# Side-chain replacements in a minibinder against a DUF1292 protein

The target was the DUF1292 domain-containing protein from Eubacteriales.

Target sequence: MDGGIVMEHNPLMSFNDGLEITYSDLKHNNGEDYIILYFEKPNGKESGFNSAKLKYPGNTFSEVNGFNESEMEELMKHAAKTAPLALEFSKEDSVAEV

Starting binder sequence: MTFLERLVERIRSSKDPETARILFSQLVRFYFEDGIYDENLEEEIVSLASSYGGSKDLLFALLGSGPEDFREAAAAILSEQ

A model of the two together, with the target as the first chain:
Amino acid sequence: MDGGIVMEHNPLMSFNDGLEITYSDLKHNNGEDYIILYFEKPNGKESGFNSAKLKYPGNTFSEVNGFNESEMEELMKHAAKTAPLALEFSKEDSVAEV
Amino acid sequence: MTFLERLVERIRSSKDPETARILFSQLVRFYFEDGIYDENLEEEIVSLASSYGGSKDLLFALLGSGPEDFREAAAAILSEQ
């Protein structure tokens, strides 16, 4: 066992416009395996960020702050490209070697 | 290790050529569509494109929107057709 530390914000993508995407370690609930994608982007105000969470699989957004409808569509496009592979990577990280 | 670096390693270690092509397509789309510039990642993408003999979809994407080095690599591979 390599310490049992759960990483909540694994690096996923950083964009030139300031958008950052991270993902959680693998989570388990009621027999479902899933991850959370975290989106953060500076909003032009001092210390201000837009943010959102996306549960994958299921593509359920939550805790959305600041992003408008068009921006949320862009976040969904990013998730569609990256979340399946991020989930696969999280599953690999959750398996302890015997 | 970054997500993209991990993806590159997965592509290189893949024993299934079709899986490798699909992953490489995703890598190219991440790089070009999302406006990421990373000189080392660019070199990795060019190297991988040469190794696979080029999926036509990937090569057309590189020709249409890629940096000069990617367009040159795609053009060279397509000219071998």

All structures and binding effects described here were predicted by computation, not measured.

## Trial 1: Arg10Ile/Glu33Phe/Ile36Phe

For Arg10Ile/Glu33Phe/Ile36Phe, the prediction was weaker binding, and the starting design remained the running best. The binder's Arg10 had formed salt bridges with target Glu88 and Glu92, as had its Glu33 with target Lys81, while its Ile36 lay against target Met13. The variant could not be placed reliably, but its hydrophobic replacements would have been unable to preserve those charge pairs.

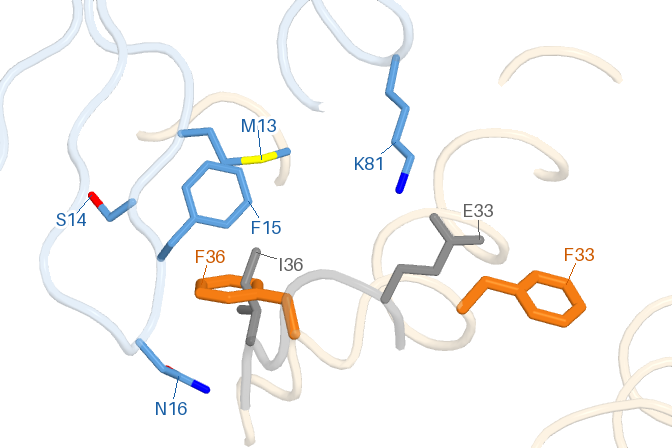
Ile36Phe and Glu33Phe, with old side chains in gray, new ones in orange, and target residues including Met13, Phe15 and Lys81 in blue. In every panel, a dashed line is a polar contact in that particular model; the text goes by what most predictions agree on, which may be fewer bonds.

## Trial 2: Asp34Ala

With Asp34Ala present, the binder's hold was predicted to tighten greatly, and the replacement was carried forward. In the binder's second helix, Asp34 had touched target Phe15 and paired with target Lys81. Alanine instead made a backbone-to-backbone hydrogen bond with target Asn16, and binder Ile36 left the target's Met13 for its Ser14 and Asn16. The small, neutral side chain probably let this segment settle more closely, outweighing the lost salt bridge.

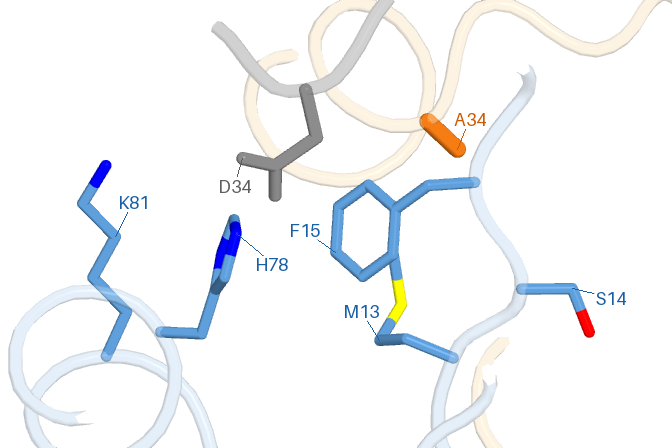
Asp34Ala beside target Phe15, His78 and Lys81.

## Trial 3: Phe3Ile/Ile36Leu

Adding Phe3Ile/Ile36Leu was expected to make binding much weaker, and neither was kept. Phe3, in the binder's first helix, had nestled among target Leu12, Leu85, Ala86 and Phe89, while Ile36, in a binder loop, followed target Ser14 through Asn16. Isoleucine may have filled the ring's hydrophobic site poorly, although no dependable complex emerged and the two effects could not be separated.

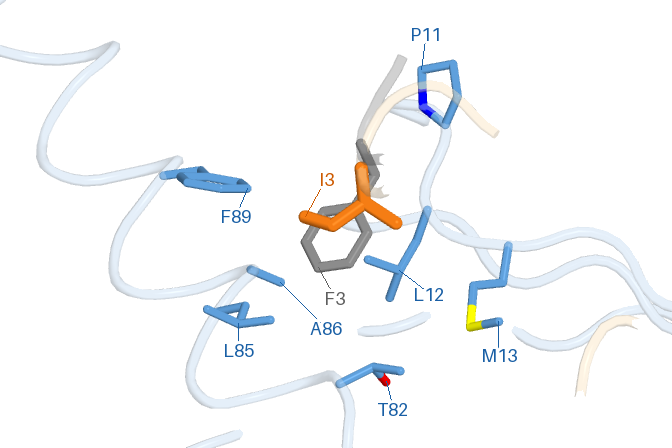
Phe3Ile among target Leu12, Leu85, Ala86 and Phe89.

## Trial 4: Leu23Trp/Ala34Tyr/Gly35Asn

The computed verdict on Leu23Trp/Ala34Tyr/Gly35Asn was much weaker binding, so the running best stood. Binder Trp23 pressed against target Leu85, which leucine had only grazed, and binder Tyr34 reached the target's Met13, Phe15 and Lys81 and hydrogen-bonded to its His78. However, binder positions 34 and 35 lost their backbone bonds to target Asn16, and other packing lapsed. The added bulk apparently displaced more valuable interactions.

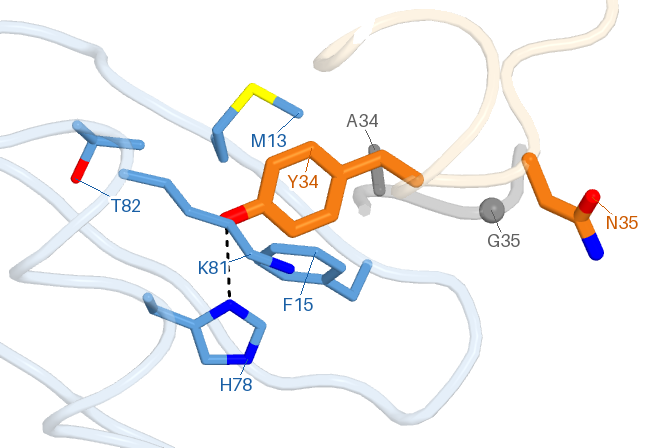
Ala34Tyr and Gly35Asn near target Phe15 and His78, with the old binder superimposed on the new pose.

## Trial 5: Arg10Phe/Leu23Ala

Once Arg10Phe/Leu23Ala was present, the modelled hold loosened sharply, and the pair was discarded. Phenylalanine could not reproduce the arginine's salt bridges to target Glu88 and Glu92, while alanine shortened a side chain that had scarcely reached target Leu85. The lost charge seemed the likelier cause, but the variant's binding geometry was uncertain.

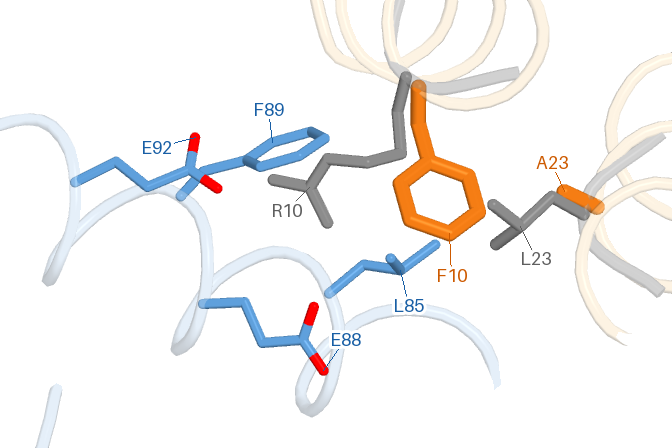
Arg10Phe and Leu23Ala superimposed on the earlier pose, near target Leu85, Glu88 and Glu92.

## Trial 6: Leu7Phe

Introducing Leu7Phe was predicted to make binding much weaker, leaving the running best unchanged. Leu7, in the binder's first helix, had rested on target Leu85. The variant yielded no trustworthy arrangement, so the contacts did not explain the loss.

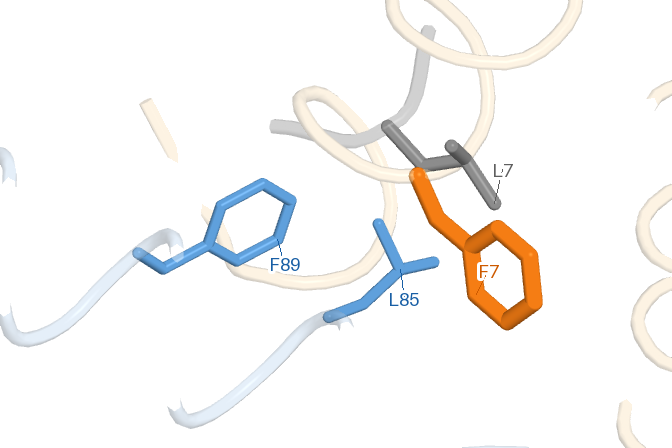
Leu7Phe beside target Leu85 and Phe89.

## Trial 7: Gln26Ile/Phe30Leu

For Gln26Ile/Phe30Leu, the prediction was tighter binding, and both joined the running best. In the binder's second helix, Gln26 had only brushed target Leu85, whereas Ile26 leaned on target Lys81. Binder Leu30 kept the former ring's contacts with the target's Lys81 and Thr82 but not its Met13 and Leu85, and binder Ala34 gained target Phe15. Aliphatic side chains plausibly suited the lysine's hydrocarbon stem, though neither replacement was tested alone.

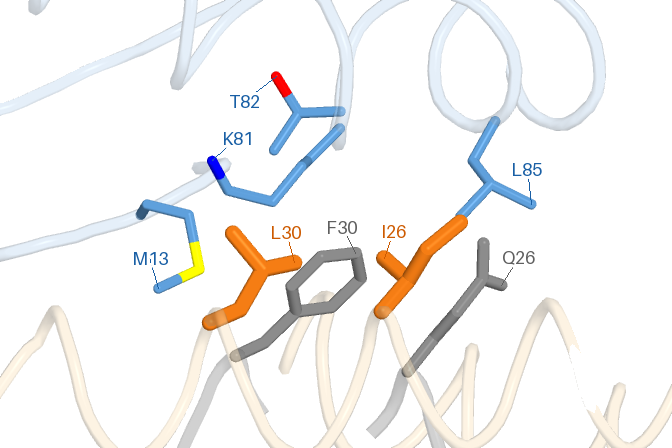
Phe30Leu and Gln26Ile facing target Met13, Lys81, Thr82 and Leu85.

## Trial 8: Leu4Ile/Ile36Lys/Asn40Lys

With Leu4Ile/Ile36Lys/Asn40Lys in place, the hold was expected to loosen, and the set was dropped. Binder position 4 still met target Met13, position 36 still followed target Ser14 through Asn16, and position 40 remained without a lasting contact. Binder Phe3 gained target Tyr23, while binder Leu30 lost target Lys81. These modest shifts offered no clear explanation.

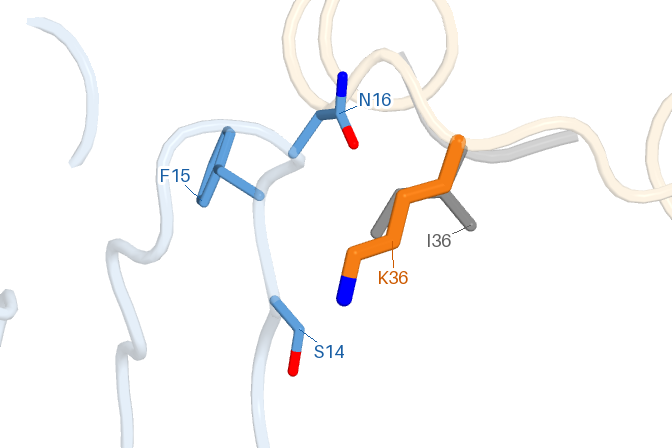
Ile36Lys alongside target Ser14, Phe15 and Asn16.

## Trial 9: Phe3Asp/Glu33Asp/Gly35Ser

Adding Phe3Asp/Glu33Asp/Gly35Ser made computed binding much weaker, and none was retained. Without a credible complex, the causes could only be inferred. Binder Asp3 would bring charge into a hydrophobic site, Asp33 would have less reach toward target Lys81, and Ser35 might constrain the loop whose backbone had bonded to target Asn16.

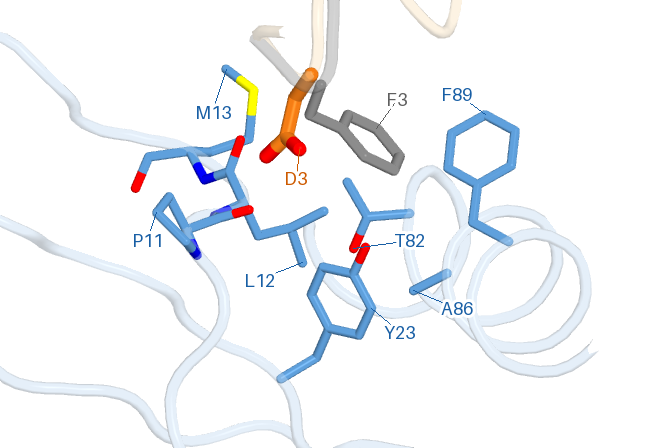
Phe3Asp overlaid on the earlier pose, among target Leu12, Thr82, Ala86 and Phe89.

## Trial 10: Arg10His/Leu23Phe/Leu30Ser

Arg10His/Leu23Phe/Leu30Ser drew a prediction of weaker binding and was set aside. Binder His10 still touched target Phe89, but a hydrogen bond to target Glu92 took the place of the arginine's salt bridges. Binder Ser30 met target Met13 instead of Lys81 and Thr82. Target Leu85 kept contact with binder position 23 and gained binder Ile26, which apparently did not offset the lost charge pairing and packing.

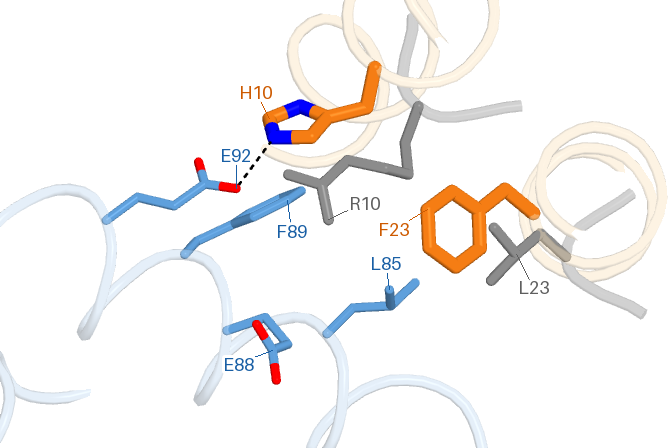
Arg10His and Leu23Phe near target Leu85, Phe89 and Glu92.

## Trial 11: Leu7Phe/Ser14Glu/Gly54Asp

Provided Leu7Phe/Ser14Glu/Gly54Asp was present, the hold was predicted to tighten, and this variant became the running best. Binder Phe7 rested on target Leu85, as leucine had. Binder Arg10 gained packing against the target's Leu85 and Glu88 but lost its bridge to Glu92, and binder Leu23 left target Leu85. Binder positions 14, in a loop, and 54, in the fourth helix, made no persistent target contact before or after.

Leu7Phe alone had fared much worse in trial 6. The intervening Gln26Ile/Phe30Leu may have made room for the ring, or the new acidic residues may have helped indirectly; no variant distinguished these possibilities.

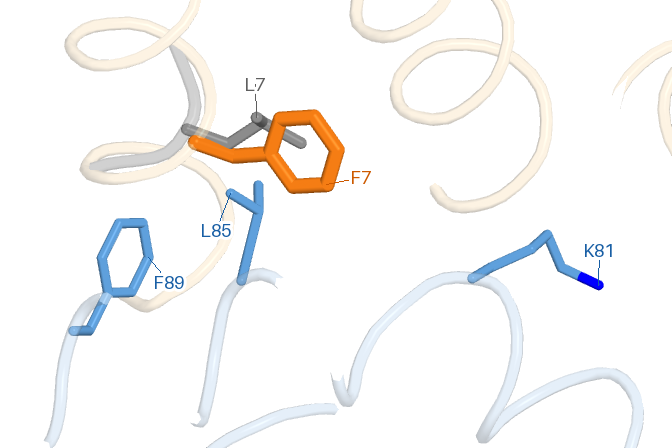
Leu7Phe with target Lys81, Leu85 and Phe89.

## Trial 12: Leu4Phe/Leu30Ala/Arg71Val

Introducing Leu4Phe/Leu30Ala/Arg71Val was expected to weaken binding greatly, so the running best stayed. The binder's Leu4 had contacted target Met13 and its Leu30 target Lys81 and Thr82, while Arg71, in its fifth helix, skimmed target Glu74. Crowding at position 4 or a gap at position 30 was plausible, but the variant's placement was unresolved.

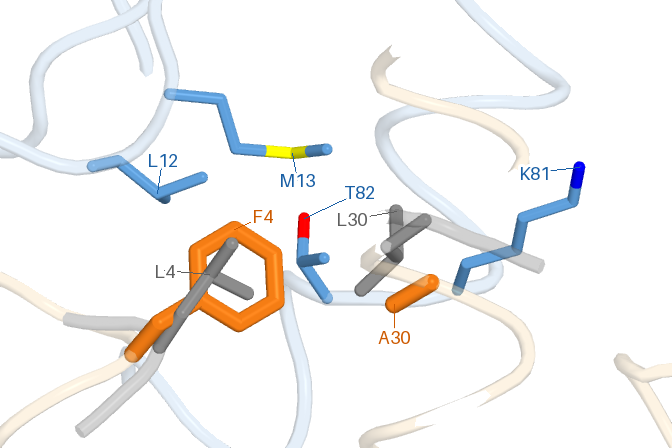
Leu30Ala and Leu4Phe near target Met13, Lys81 and Thr82.

## Trial 13: Phe3Tyr/Arg6Ser/Ile26Glu

The computed verdict on Phe3Tyr/Arg6Ser/Ile26Glu was far weaker binding, and all were rejected. Binder Arg6 had lain against the target's Phe89 and paired with its Asp93 and Glu92, roles that serine could hardly fill. The other replacements added a hydroxyl at the hydrophobic site and a charge where isoleucine had met target Lys81. No reliable structure showed which mattered most.

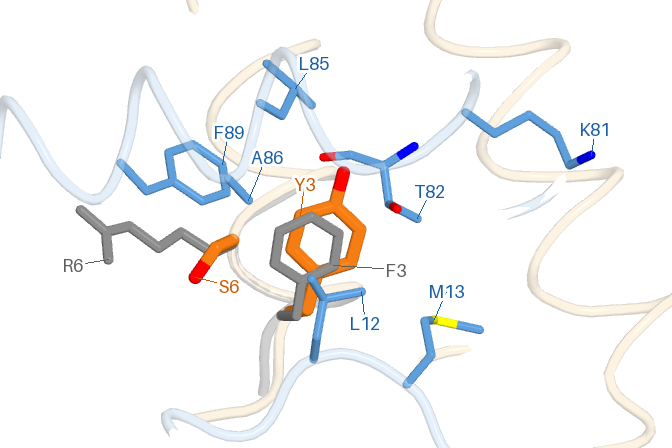
Phe3Tyr and Arg6Ser overlaid on the earlier pose, near target Leu12, Leu85 and Phe89.

## Trial 14: Glu33Leu/Tyr37Glu

With Glu33Leu/Tyr37Glu present, the modelled hold loosened greatly, and the pair was not kept. Binder position 33 exchanged its salt bridge to target Lys81 for contact with target Phe15 and backbone bonding to target Asn16. Meanwhile, binder Ala34 and Gly35 lost their own bonds to that asparagine. Position 37, in the binder's loop, never engaged the target steadily, which pointed suspicion toward Glu33Leu.

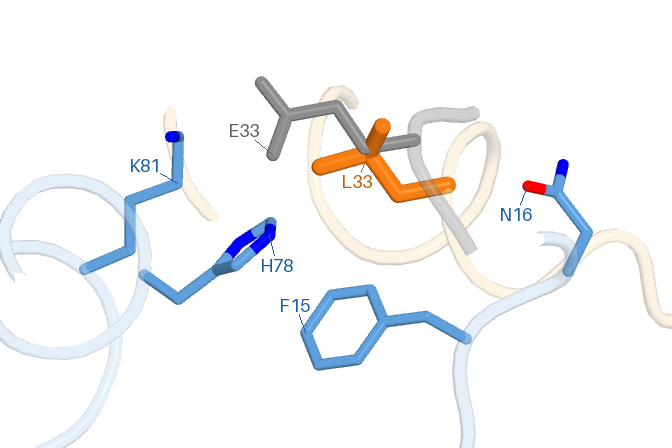
Glu33Leu near target Phe15, Asn16 and Lys81.

## Trial 15: Arg10Lys/Ile36Val

Adding Arg10Lys/Ile36Val was predicted to make binding weaker, and neither was adopted. Binder Lys10 retained the target's Leu85 but lost Phe89 and the salt bridge to Glu88, while the shorter Val36 no longer reached target Ser14. Preserving charge and hydrophobicity seemed insufficient without arginine's flat guanidinium group or isoleucine's extra length.

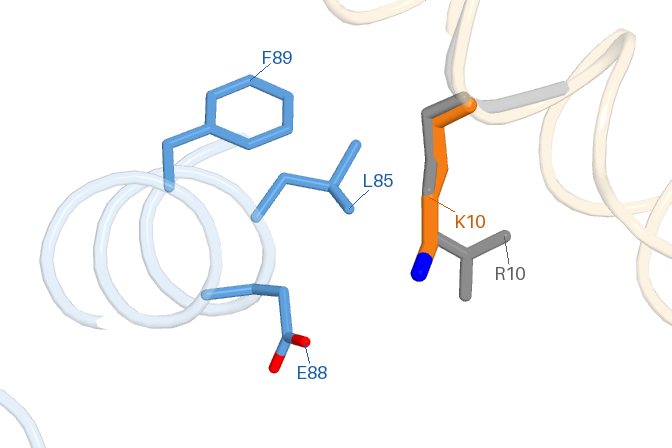
Arg10Lys facing target Leu85, Glu88 and Phe89.

## Trial 16: Glu33Leu

For Glu33Leu alone, the prediction was much weaker binding, and glutamate was retained. Leucine only grazed target Lys81, binder Ala34 again lost its bond to target Asn16, and the binder's Arg29 and Ile36 lost target Lys81 and Phe15, respectively. A new hydrogen bond from binder Arg6 to the backbone of target Phe89 did not compensate. The salt bridge probably also helped to position the neighbouring loop.

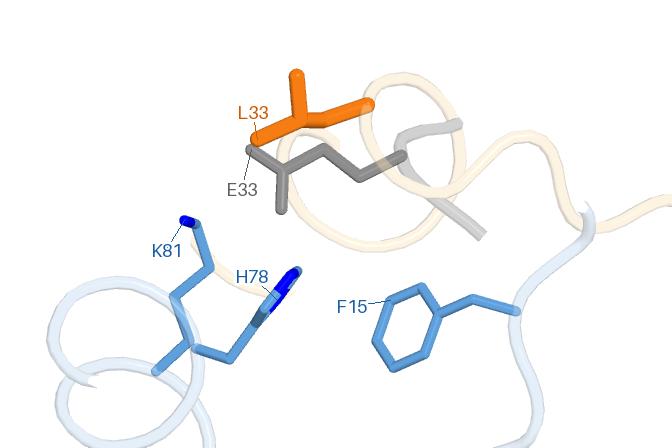
Glu33Leu beside target Phe15, His78 and Lys81.

## The final design: Leu7Phe/Ser14Glu/Gln26Ile/Phe30Leu/Asp34Ala/Gly54Asp

The best design overall came from trial 11, incorporated the replacements from trials 2 and 7, and was predicted to bind far better than the starting binder.

Final binder sequence: MTFLERFVERIRSEKDPETARILFSILVRLYFEAGIYDENLEEEIVSLASSYGDSKDLLFALLGSGPEDFREAAAAILSEQ

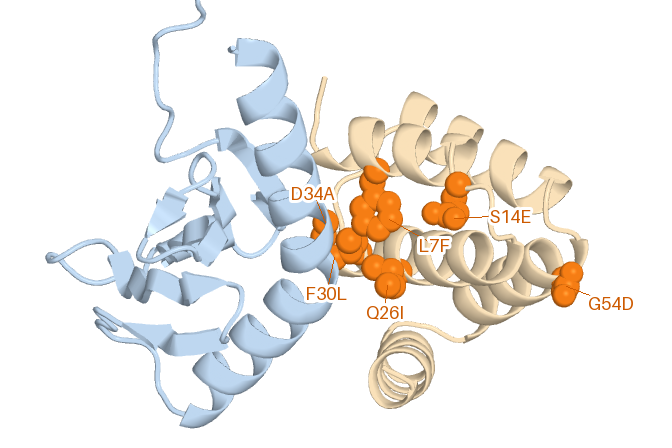
The final complex, with the target in pale blue, the binder in pale orange, and side chains differing from the start as orange spheres.

On the binder's first helix, the predictions favored phenylalanine at position 3 against target Leu12, Leu85, Ala86 and Phe89, leucine at 4 against target Met13, and arginines at 6 and 10 facing target Glu88, Glu92 and Asp93. Phenylalanine at 7 suited target Leu85 only in the later sequence context. On the second helix, they favored aliphatic residues at 26 and 30 and glutamate at 33, all surrounding target Lys81. Small residues at 34 and 35 allowed backbone bonding to target Asn16, with isoleucine at 36 lying alongside.

The predictions disfavored removing these charged partners, adding bulk at 34 and 35, making position 3 polar, or shrinking position 30 below leucine. Support was firmest for binder Glu33 and Ala34, whose positions were tested singly; most other preferences rested on combined replacements.